# Interface swaps in a minibinder directed at an ester cyclase

Target, an ester cyclase from an unclassified Nitratireductor: MTVESKEQGVRDVIDAYVEAMNHGDIERLRQIFAPDCEIQGVTGTGAFSFAASIWRQLHDSLNMKLVVEDCVVEKNRAAVRFRETGRWTAPFLDFDAPTGNSYELVAMEWFEIENNQVQKRWGVRDAAAQARQLGFPVAAGPVRPKEDAA

Starting design, a 77-residue minibinder: SEEEGLAEAFRVLMQIRFVFGPLSDEQLARLIEKAVKKRGISEDSFFEFLEEQEKKGINKEYVRALLEAIRKKREEE

Here is the predicted structure of the unmutated complex.
């Protein structure tokens, strides 16, 4: 197996992940992730179901879509830069007052692939940008200084 | 039940951490207040629940952040 063929296999898994995420296809995501996977540092038999419950809400309530802007692959590892967009149209987590506002953010995700499955997935998102754009959960923001209250 | 409400509040707060990453003590305190109020449980009961989670070592770093947010709120009162 050539380096190019192995790296194409990693890219194929990433493509399947993105397609499943964009369609809210939790059953497909379960097949894409290894049964003993680690997601964002969460391990154990419940790691996938915990993440999947969040991914379902991101898709159904925030209408999340991922666009790959760049992808670097080395051996069995990938770093992907995403543009994430969505619109808040239904209750999400404990927040029951959807605004209908749209959002756009940059996300970076790290993948380790083994046996054509995601073994580890870790990432960071510009979640502060998301919260500001959606009005969520900014209600817990800092107290405004008295000077600015005029 | 109160036990179900405590577990659900904890689960939702963990989900919020997963989505939004680390939050300030002030943001956490307000999210805790909302979560317990929505489920009709007391903050004191939730604090005791968190202390039990800390003893078990479950999500240790995050549980400590939640406990600290409540402690800081109590010190300001």
């Amino acid at each position: 197996m050539t380096v190019e063929s192995k790296e194409q296999g990693v890219r194929d898994v990433i493509d399947a992940y993105v397609e499943a995420m964009n369609h809210g296809d939790i059953e497909r995501l379960r097949q894409i992730f290894a049964p003993d996977c680690e997601i964002q540092g969460v391990t154990g038999t419940g790691a996938f179901s915990f993440a999947a419950s969040i991914w379902r809400q991101l898709h159904d309530s925030l209408n999340m879509k991922l666009v790959v802007e760049d992808c670097v692959v080395e051996k069995n590892r990938a770093a992907v830069r995403f543009r994430e967009t969505g619109r808040w149209t239904a209750p999400f987590l404990d927040f029951d007052a959807p605004t209908g506002n749209s959002y756009e953010l940059v996300a970076m995700e790290w993948f380790e692939i083994e046996n054509n499955q995601v073994q580890k997935r870790w990432g960071v998102r510009d979640a502060a940008a998301q919260a500001r754009q959606l009005g969520f959960p900014v209600a817990a923001g800092p107290v405004r200084p008295k000077e600015d209250a005029a | 039940s109160e036990e179900e409400g405590l577990a659900e509040a904890f689960r939702v707060l963990m989900q919020i951490r997963f989505v939004f990453g680390p939050l300030s003590d002030e943001q956490l305190a307000r999210l805790i207040e909302k979560a317990v109020k929505k489920r009709g449980i007391s903050e004191d009961s939730f604090f005791e629940f968190l202390e039990e989670q800390e003893k078990k070592g479950i999500n240790k770093e995050y549980v400590r952040a939640l406990l600290e947010a409540i402690r800081k709120k109590r010190e300001e009162e």

The site on the target combined a hydrophobic surface with an acidic edge. From the binder's first helix, M14, Q15 and F18 gathered around target F50, with the latter two also reaching I54. Binder I16, V19 and F20 lay along the target loop carrying F92, L93 and F95, and F20 extended to target A127, A131 and F136. From the second helix, L31 met target F95, Q27 met target A140, and K34, K38 and R39 faced the edge formed by target D94 and D96.

All structures and binding outcomes described here were computed, and none was measured. Each step applied one or more swaps to the running best and was judged against it.

## 1. I16Y/V19E/A35T

Following I16Y/V19E/A35T, the binder was predicted to bind more weakly, and the starting design was retained. Binder V19 had rested against target F92. The glutamate formed a salt bridge with target R125 and a hydrogen bond with Q130, but also lay among the hydrophobic I54, F92 and L93. Binder Y16 kept the isoleucine's partners, position 35 remained peripheral, and the pose shifted. Partly burying a charge may have cost more than the new bonds repaid, although no swap was tested alone.

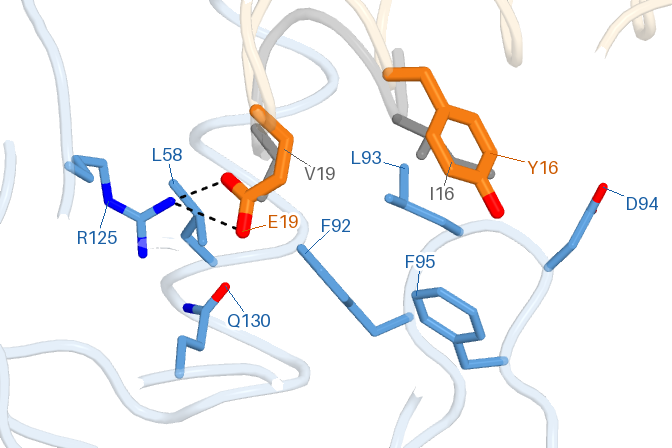
V19E and I16Y near target F92, L93, F95, R125 and Q130, with old side chains in gray, new ones in orange and target residues in blue. Here and below, any dashes link polar atoms that lie close in one sampled model; the discussion ignores those that don't recur across predictions.

## 2. Q15W/K34V

The binder next received Q15W/K34V, and the computed outcome was a decline in binding. Binder W15 still covered target F50, I54 and L93 but lacked the glutamine's hydrogen bond to S53. Binder K34 had touched target D94 and F95 and bonded to the D94 backbone, whereas the short valine made no lasting contact. Either lost hydrogen bond could have contributed, and neither swap was kept.

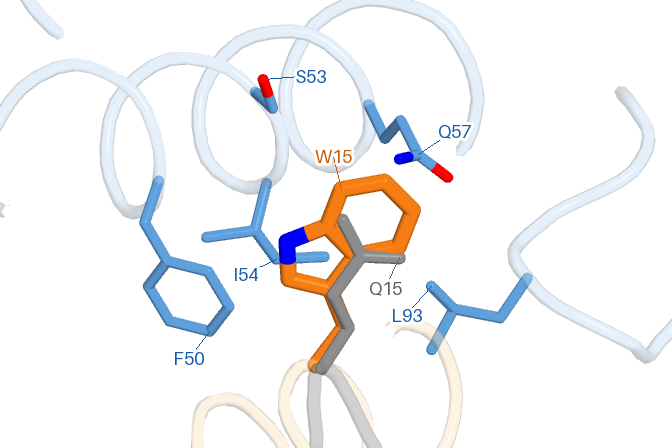
Q15W beside target F50, S53, I54, Q57 and L93.

## 3. F18W/L23Q

The F18W/L23Q variant was modelled as a stronger binder than the running best and replaced it. Binder W18 presented a larger ring to the same target residues as the phenylalanine: I39, Q40, F50, A51 and I54. In the binder's loop, L23 had lacked a stable partner, while Q23 hydrogen-bonded to the backbone of target A139. The broader ring, the new bond or both presumably outweighed the loss of a backbone hydrogen bond from binder V19 to target R125.

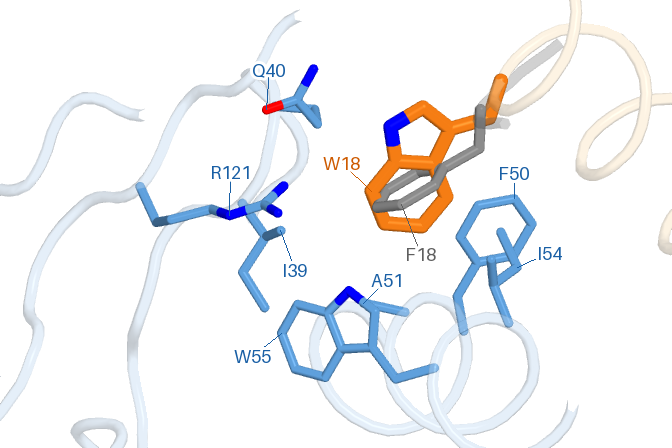
F18W among target I39, Q40, F50, A51, I54 and W55.

## 4. Q15K/S24P/K34N

With Q15K/S24P/K34N, predicted binding improved, and all three swaps were carried forward. Binder K15 preserved the glutamine's contacts with target F50, I54 and L93 and its hydrogen bond to S53, as suits another long side chain with a polar tip. Binder S24 had only grazed target V143, whereas P24 settled against A139 and may have stiffened the loop. Binder N34 had less contact with target D94 than the lysine had.

Nearby, binder Q23 gained close contact with target A139, and binder Q27 bonded to the backbone of target P137. A better seated loop was thus a plausible cause, though no single swap could be credited.

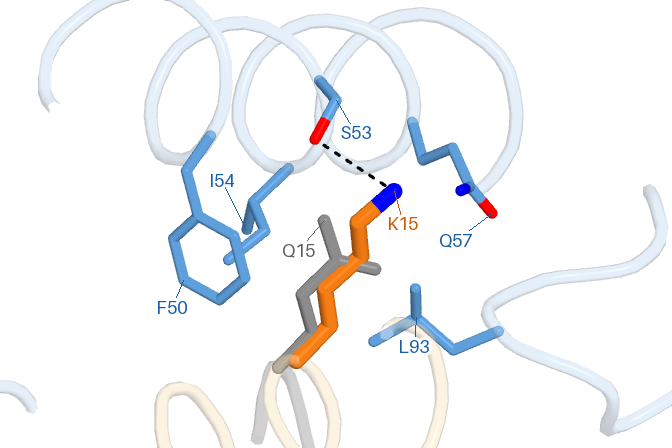
Q15K beside target F50, S53, I54, Q57 and L93.

## 5. V19S/A35K

Predicted affinity for V19S/A35K was severely compromised, and the pair was discarded. Binder V19 had sat against target F92 and L93, with binder A35 at the fringe of target D94. The variant could not be placed reliably on the target, so its contacts were unknown. A small polar serine would be expected to suit that hydrophobic patch poorly, but the lysine may also have interfered.

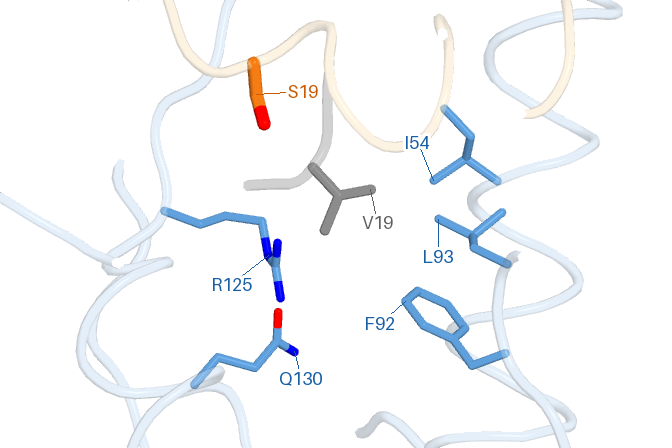
V19S laid onto the earlier design's pose, near target I54, F92, L93, R125 and Q130.

## 6. E3L

When introduced into the binder, E3L had essentially no effect on predicted binding and was not kept. Neither glutamate nor leucine at this position near the start of the first helix engaged the target, which probably explains why removing the charge mattered so little.

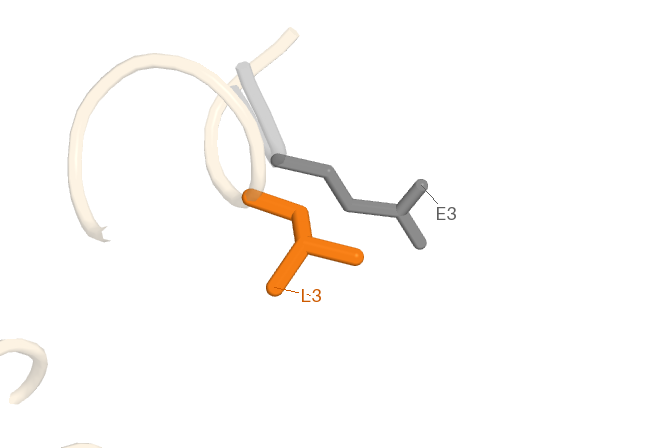
E3L, with no target residue close enough to be drawn.

## 7. Q27I

Following Q27I, the binder was predicted to bind more strongly and became the running best. Binder Q27 had touched target V138 and hydrogen-bonded to the P137 backbone. Isoleucine gave up that bond and lay against both V138 and A139. Because the swap came alone, the gain belonged to it, suggesting that this nonpolar stretch of target loop favored a branched hydrocarbon over an amide.

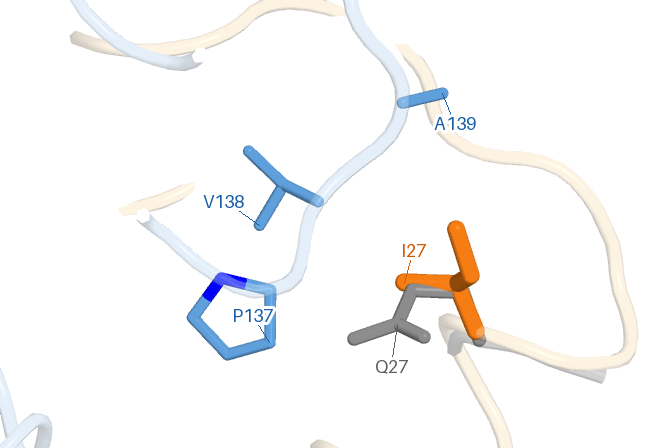
Q27I beside target P137, V138 and A139.

## 8. Q23K/I27Q

The next change was Q23K/I27Q, and the computed outcome was a steep decline in binding. Binder Q23 had contacted target V138 and A139 and bonded to the A139 backbone, but K23 merely brushed V138. Restoring binder Q27 kept contact with V138 and lost A139. The pose shifted, parting binder F20 from target V138 and binder P24 from target A139. Reversing step 7 probably explained some of the decline, with the lost backbone bond a likely addition. The running best stood.

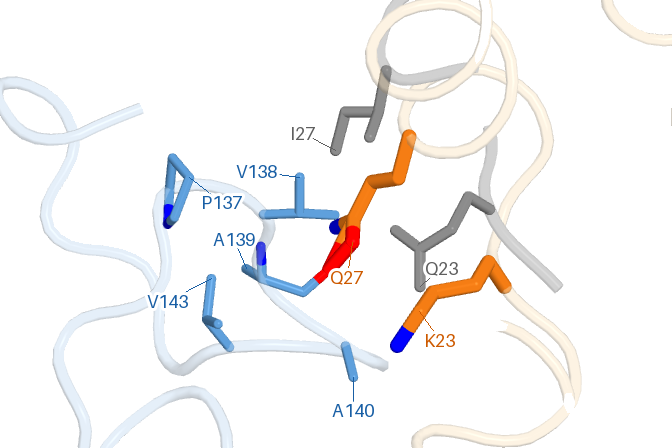
I27Q and Q23K along target P137, V138, A139, A140 and V143.

## 9. K15V/F20Q

The K15V/F20Q variant was modelled as a much weaker binder than the running best and was dropped. Binder F20 had filled a hydrophobic pocket formed by target F92, A131, F136 and V138. Glutamine hydrogen-bonded to target Q130 but no longer engaged F92 or A131. Binder V15 kept the lysine's hydrophobic partners while losing the bond to target S53. A poorly filled pocket and that missing bond were both plausible causes.

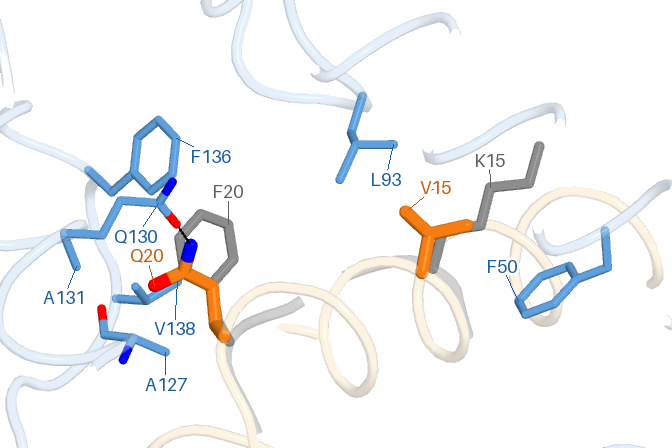
F20Q and K15V with target F50, L93, Q130, A131, F136 and V138.

## 10. V19E/P22R/N34Y

With V19E/P22R/N34Y, predicted binding worsened greatly, and the swaps were rejected. In the running best, binder V19 contacted target F92 and L93, P22 skimmed target V143, and N34 bonded to the backbone of target D94. No trustworthy arrangement emerged for the variant, so contacts could not explain the result. Glutamate at position 19 had also accompanied the decline in step 1, consistent with a penalty for charge there, but it was never isolated.

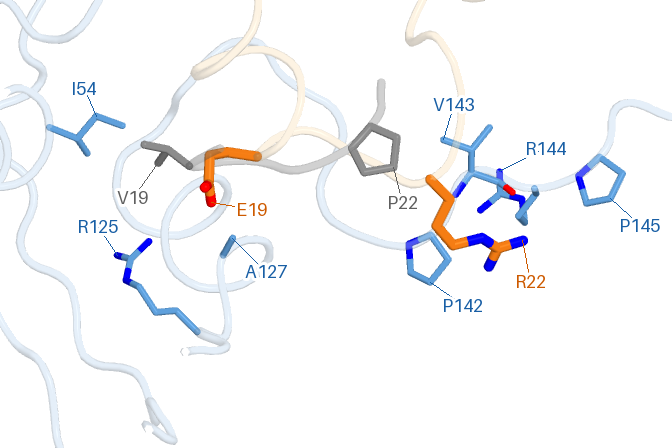
V19E and P22R laid onto the earlier design's pose, near target I54, R125, P142, V143 and R144.

## 11. R11E/M14V/F20I

Computed affinity for R11E/M14V/F20I was reduced, leaving the running best in place. Binder I20 reached target F136 and V138 but not F92 or A131, suggesting that hydrophobicity without the ring's reach was insufficient. Binder V14 still met target F50, while E11 lost the arginine's marginal contact with it. Elsewhere, binder I27 lost target A139 and binder K38 gained a salt bridge with target D94. The swaps' separate effects remained unresolved.

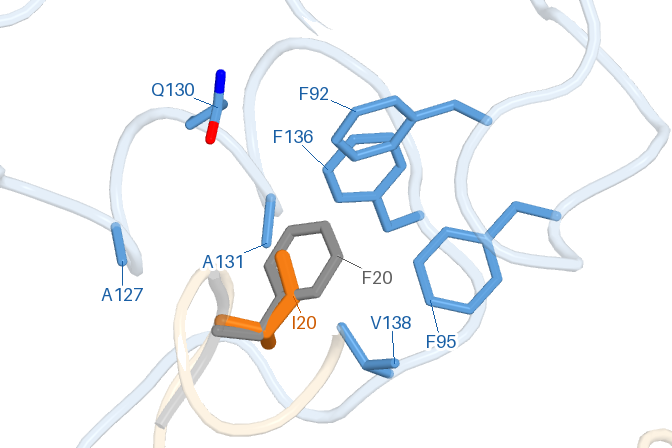
F20I among target F92, F95, A131, F136 and V138.

## 12. F20Y

When introduced alone, F20Y left predicted binding about the same and was not adopted. Tyrosine retained the phenylalanine's contacts with target F92, A131, F136 and V138, added A127, and hydrogen-bonded to Q130, while binder V19 lost touch with target F92. The pocket appeared to accept either ring. The added bond brought no clear benefit, perhaps because a hydroxyl must shed water to form it.

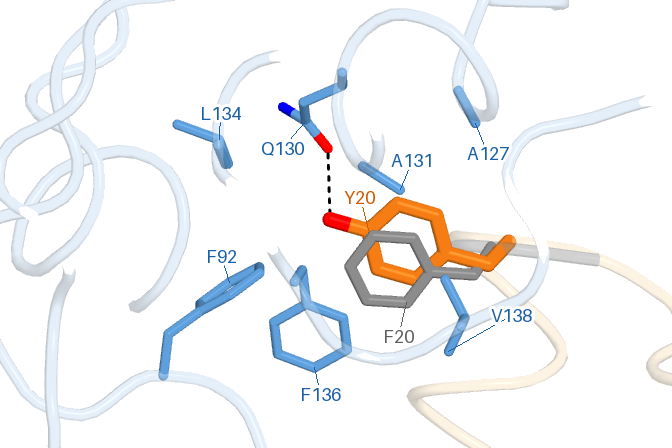
F20Y among target F92, A127, Q130, A131, F136 and V138.

## 13. Q23L/I27N

Following Q23L/I27N, the binder was expected to bind more weakly, and both swaps were set aside. Leucine could not reproduce the side-chain hydrogen bond from binder Q23 to the target A139 backbone, and asparagine offered less nonpolar surface than binder I27. Both made only glancing contact with target V138 and A139, and binder F20 and P24 also lost their hold on that loop. It seemed to matter which position supplied the polar group and which the hydrocarbon.

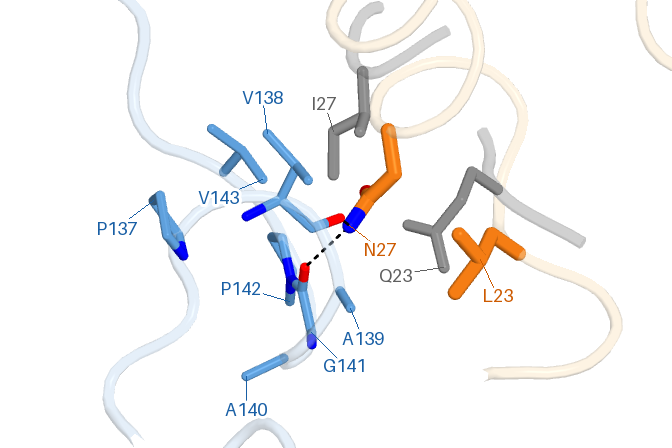
I27N and Q23L along the target loop from P137 to V143.

## 14. W18F/V19F/I27Q

The binder was given W18F/V19F/I27Q, and the modelled outcome was a large decline in binding, so none of the swaps was kept. Binder F18 lacked the contact with target W55 that W18 made in the running best. Binder Q27 regained its bond to the target P137 backbone but lost A139. Binder F19 reached beyond target F92 and L93 to I54, L58, R125 and Q130, yet these extra contacts did not rescue the variant. Because two swaps reversed earlier adopted changes, the effect of bulk at position 19 remained uncertain.

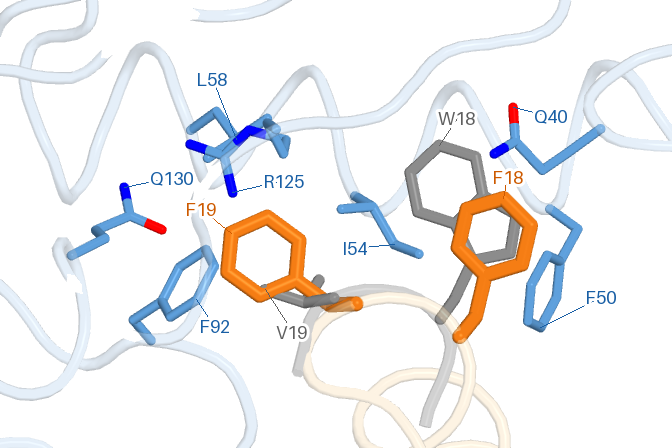
V19F and W18F with target Q40, F50, I54, L58, F92, R125 and Q130.

## 15. S1G/M14L/I58V

The S1G/M14L/I58V variant was about level with the running best in predicted binding and did not displace it. Binder positions 1 and 58 had no persistent target contact before or after. Binder L14 leaned on target F50 as the methionine had, suggesting that either medium-sized hydrophobic side chain could serve.

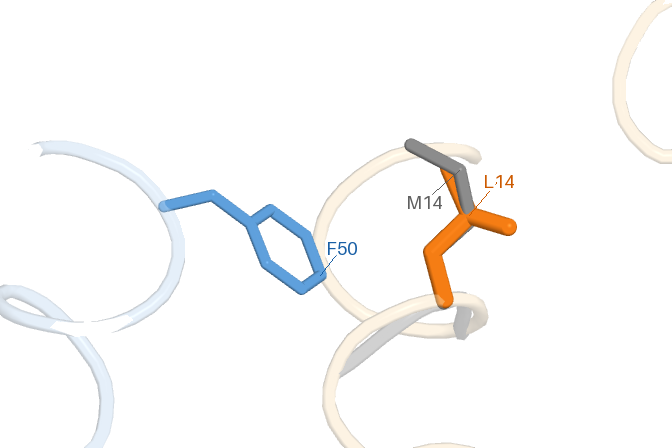
M14L beside target F50.

## 16. F20R

With F20R, computed binding worsened sharply, and the phenylalanine stayed. Where the ring had fitted against target F92, A131, F136 and V138, arginine made only faint contacts around the pocket. Binder Q23 also lost target V138 and A139, including its hydrogen bond. This single swap suggested that a flexible, charged side chain suited the pocket poorly and could unsettle the neighboring loop as well.

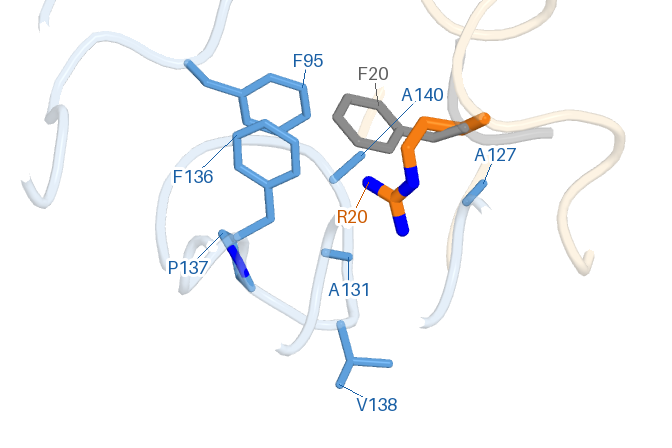
F20R near target F95, A127, A131, F136, V138 and A140.

## 17. W18H/L31V/R39Y

Predicted affinity for W18H/L31V/R39Y was much lower, and the variant was discarded. The smaller, more polar binder H18 kept target Q40, F50 and I54 but lost W55. Binder Y39 touched and hydrogen-bonded to target D94 in place of the arginine's salt bridge. Binder V31 still met target F95, although nearby I27 lost target A139. Reduced hydrophobic coverage and the missing charge pair could each have contributed.

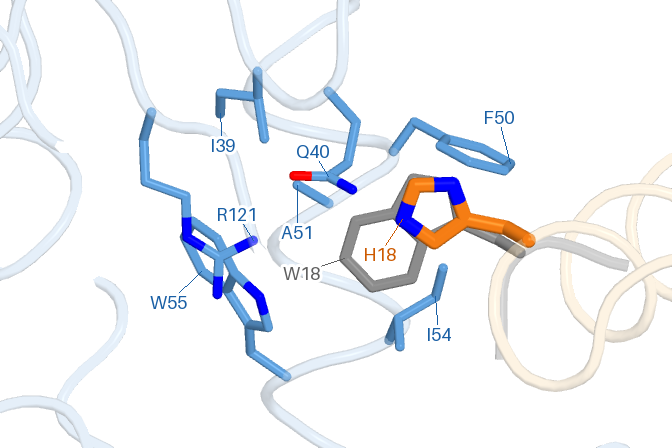
W18H among target I39, Q40, F50, A51, I54 and W55.

## 18. R11V/I16A/I27K

When introduced together, R11V/I16A/I27K strongly impaired predicted binding and were not retained. Binder A16 no longer reached target L93 and F95, and binder K27 lost the isoleucine's contacts with target V138 and A139. The pose shifted. Binder V11 met target T43, I54 and L93, where the arginine had only grazed F50, but binder W18 lost target F50, and binder F20 and Q23 lost target V138. Removing two hydrophobic supports probably outweighed whatever the valine added.

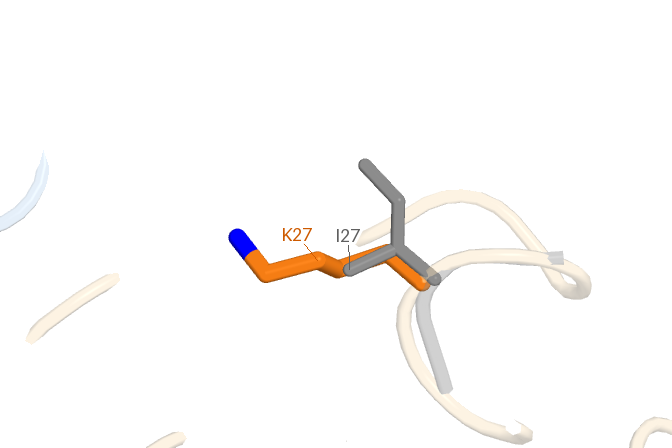
I27K with the old binder laid onto the new pose and no target residue close enough to be drawn.

## 19. K38Y

Following K38Y, the binder was predicted to bind far more weakly, and the lysine was kept. Binder K38 had lain against target D94 and formed a salt bridge with D96. Tyrosine retained D94 and, in a shifted pose, reached target V143 and K146, with a hydrogen bond between its backbone and that of K146. Binder I16 lost target F95, and binder F20 and Q23 lost target V138. The salt bridge may therefore have helped to keep the wider interface aligned.

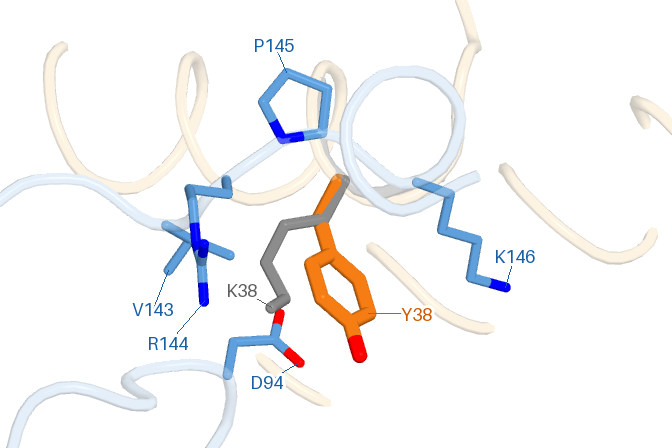
K38Y with the old binder laid onto the new pose, near target D94, V143, R144, P145 and K146.

## The best design

The design from step 7 was the best overall: SEEEGLAEAFRVLMKIRWVFGPQPDEILARLIENAVKKRGISEDSFFEFLEEQEKKGINKEYVRALLEAIRKKREEE

It carried Q15K/F18W/L23Q/S24P/Q27I/K34N and was predicted to bind far better than the starting design, with a confidently modelled interface.

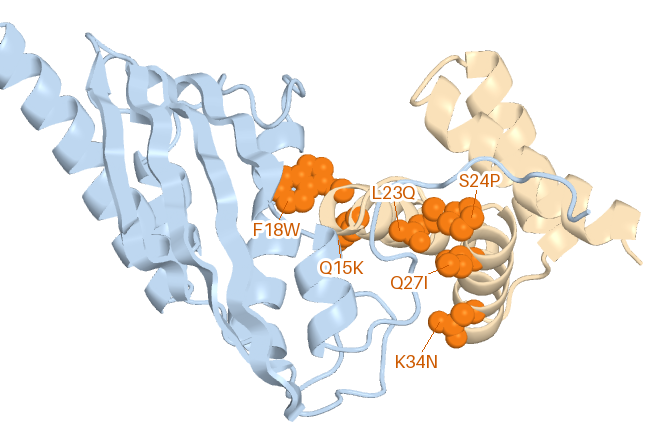
The whole final complex, with the target in pale blue, the binder in pale orange and side chains that differ from the start as orange spheres.

## What this target wants from a binder

The predictions favored a hydrophobic first helix built around two aromatic residues. Binder position 20 had the clearest evidence: phenylalanine or tyrosine suited the pocket of target F92, A131, F136 and V138, while arginine did not. Tryptophan was favored at binder position 18, against target Q40, F50, I54 and W55, although it was never varied alone. Combined swaps likewise supported keeping binder I16 and V19 on the target's F92, L93 and F95 patch, and a long, polar-tipped residue at position 15 to bond with target S53. Binder position 14 accepted methionine or leucine.

At target V138 and A139, the predictions favored isoleucine at binder position 27, accompanied by proline at 24 and a glutamine at 23 that bonded to the target backbone. At the acidic edge, they favored binder K38 paired with target D96 and, less certainly, binder R39 paired with target D94.

The changes most clearly disfavored were arginine at binder position 20 and tyrosine in place of K38. Variants with polar residues at 19 or 27, nonaromatic residues at 20, or smaller side chains at 16 or 18 also fared worse in the predictions. Added hydrogen bonds were an unreliable guide, and the favored designs kept their hydrophobic contacts and salt bridges together in one pose.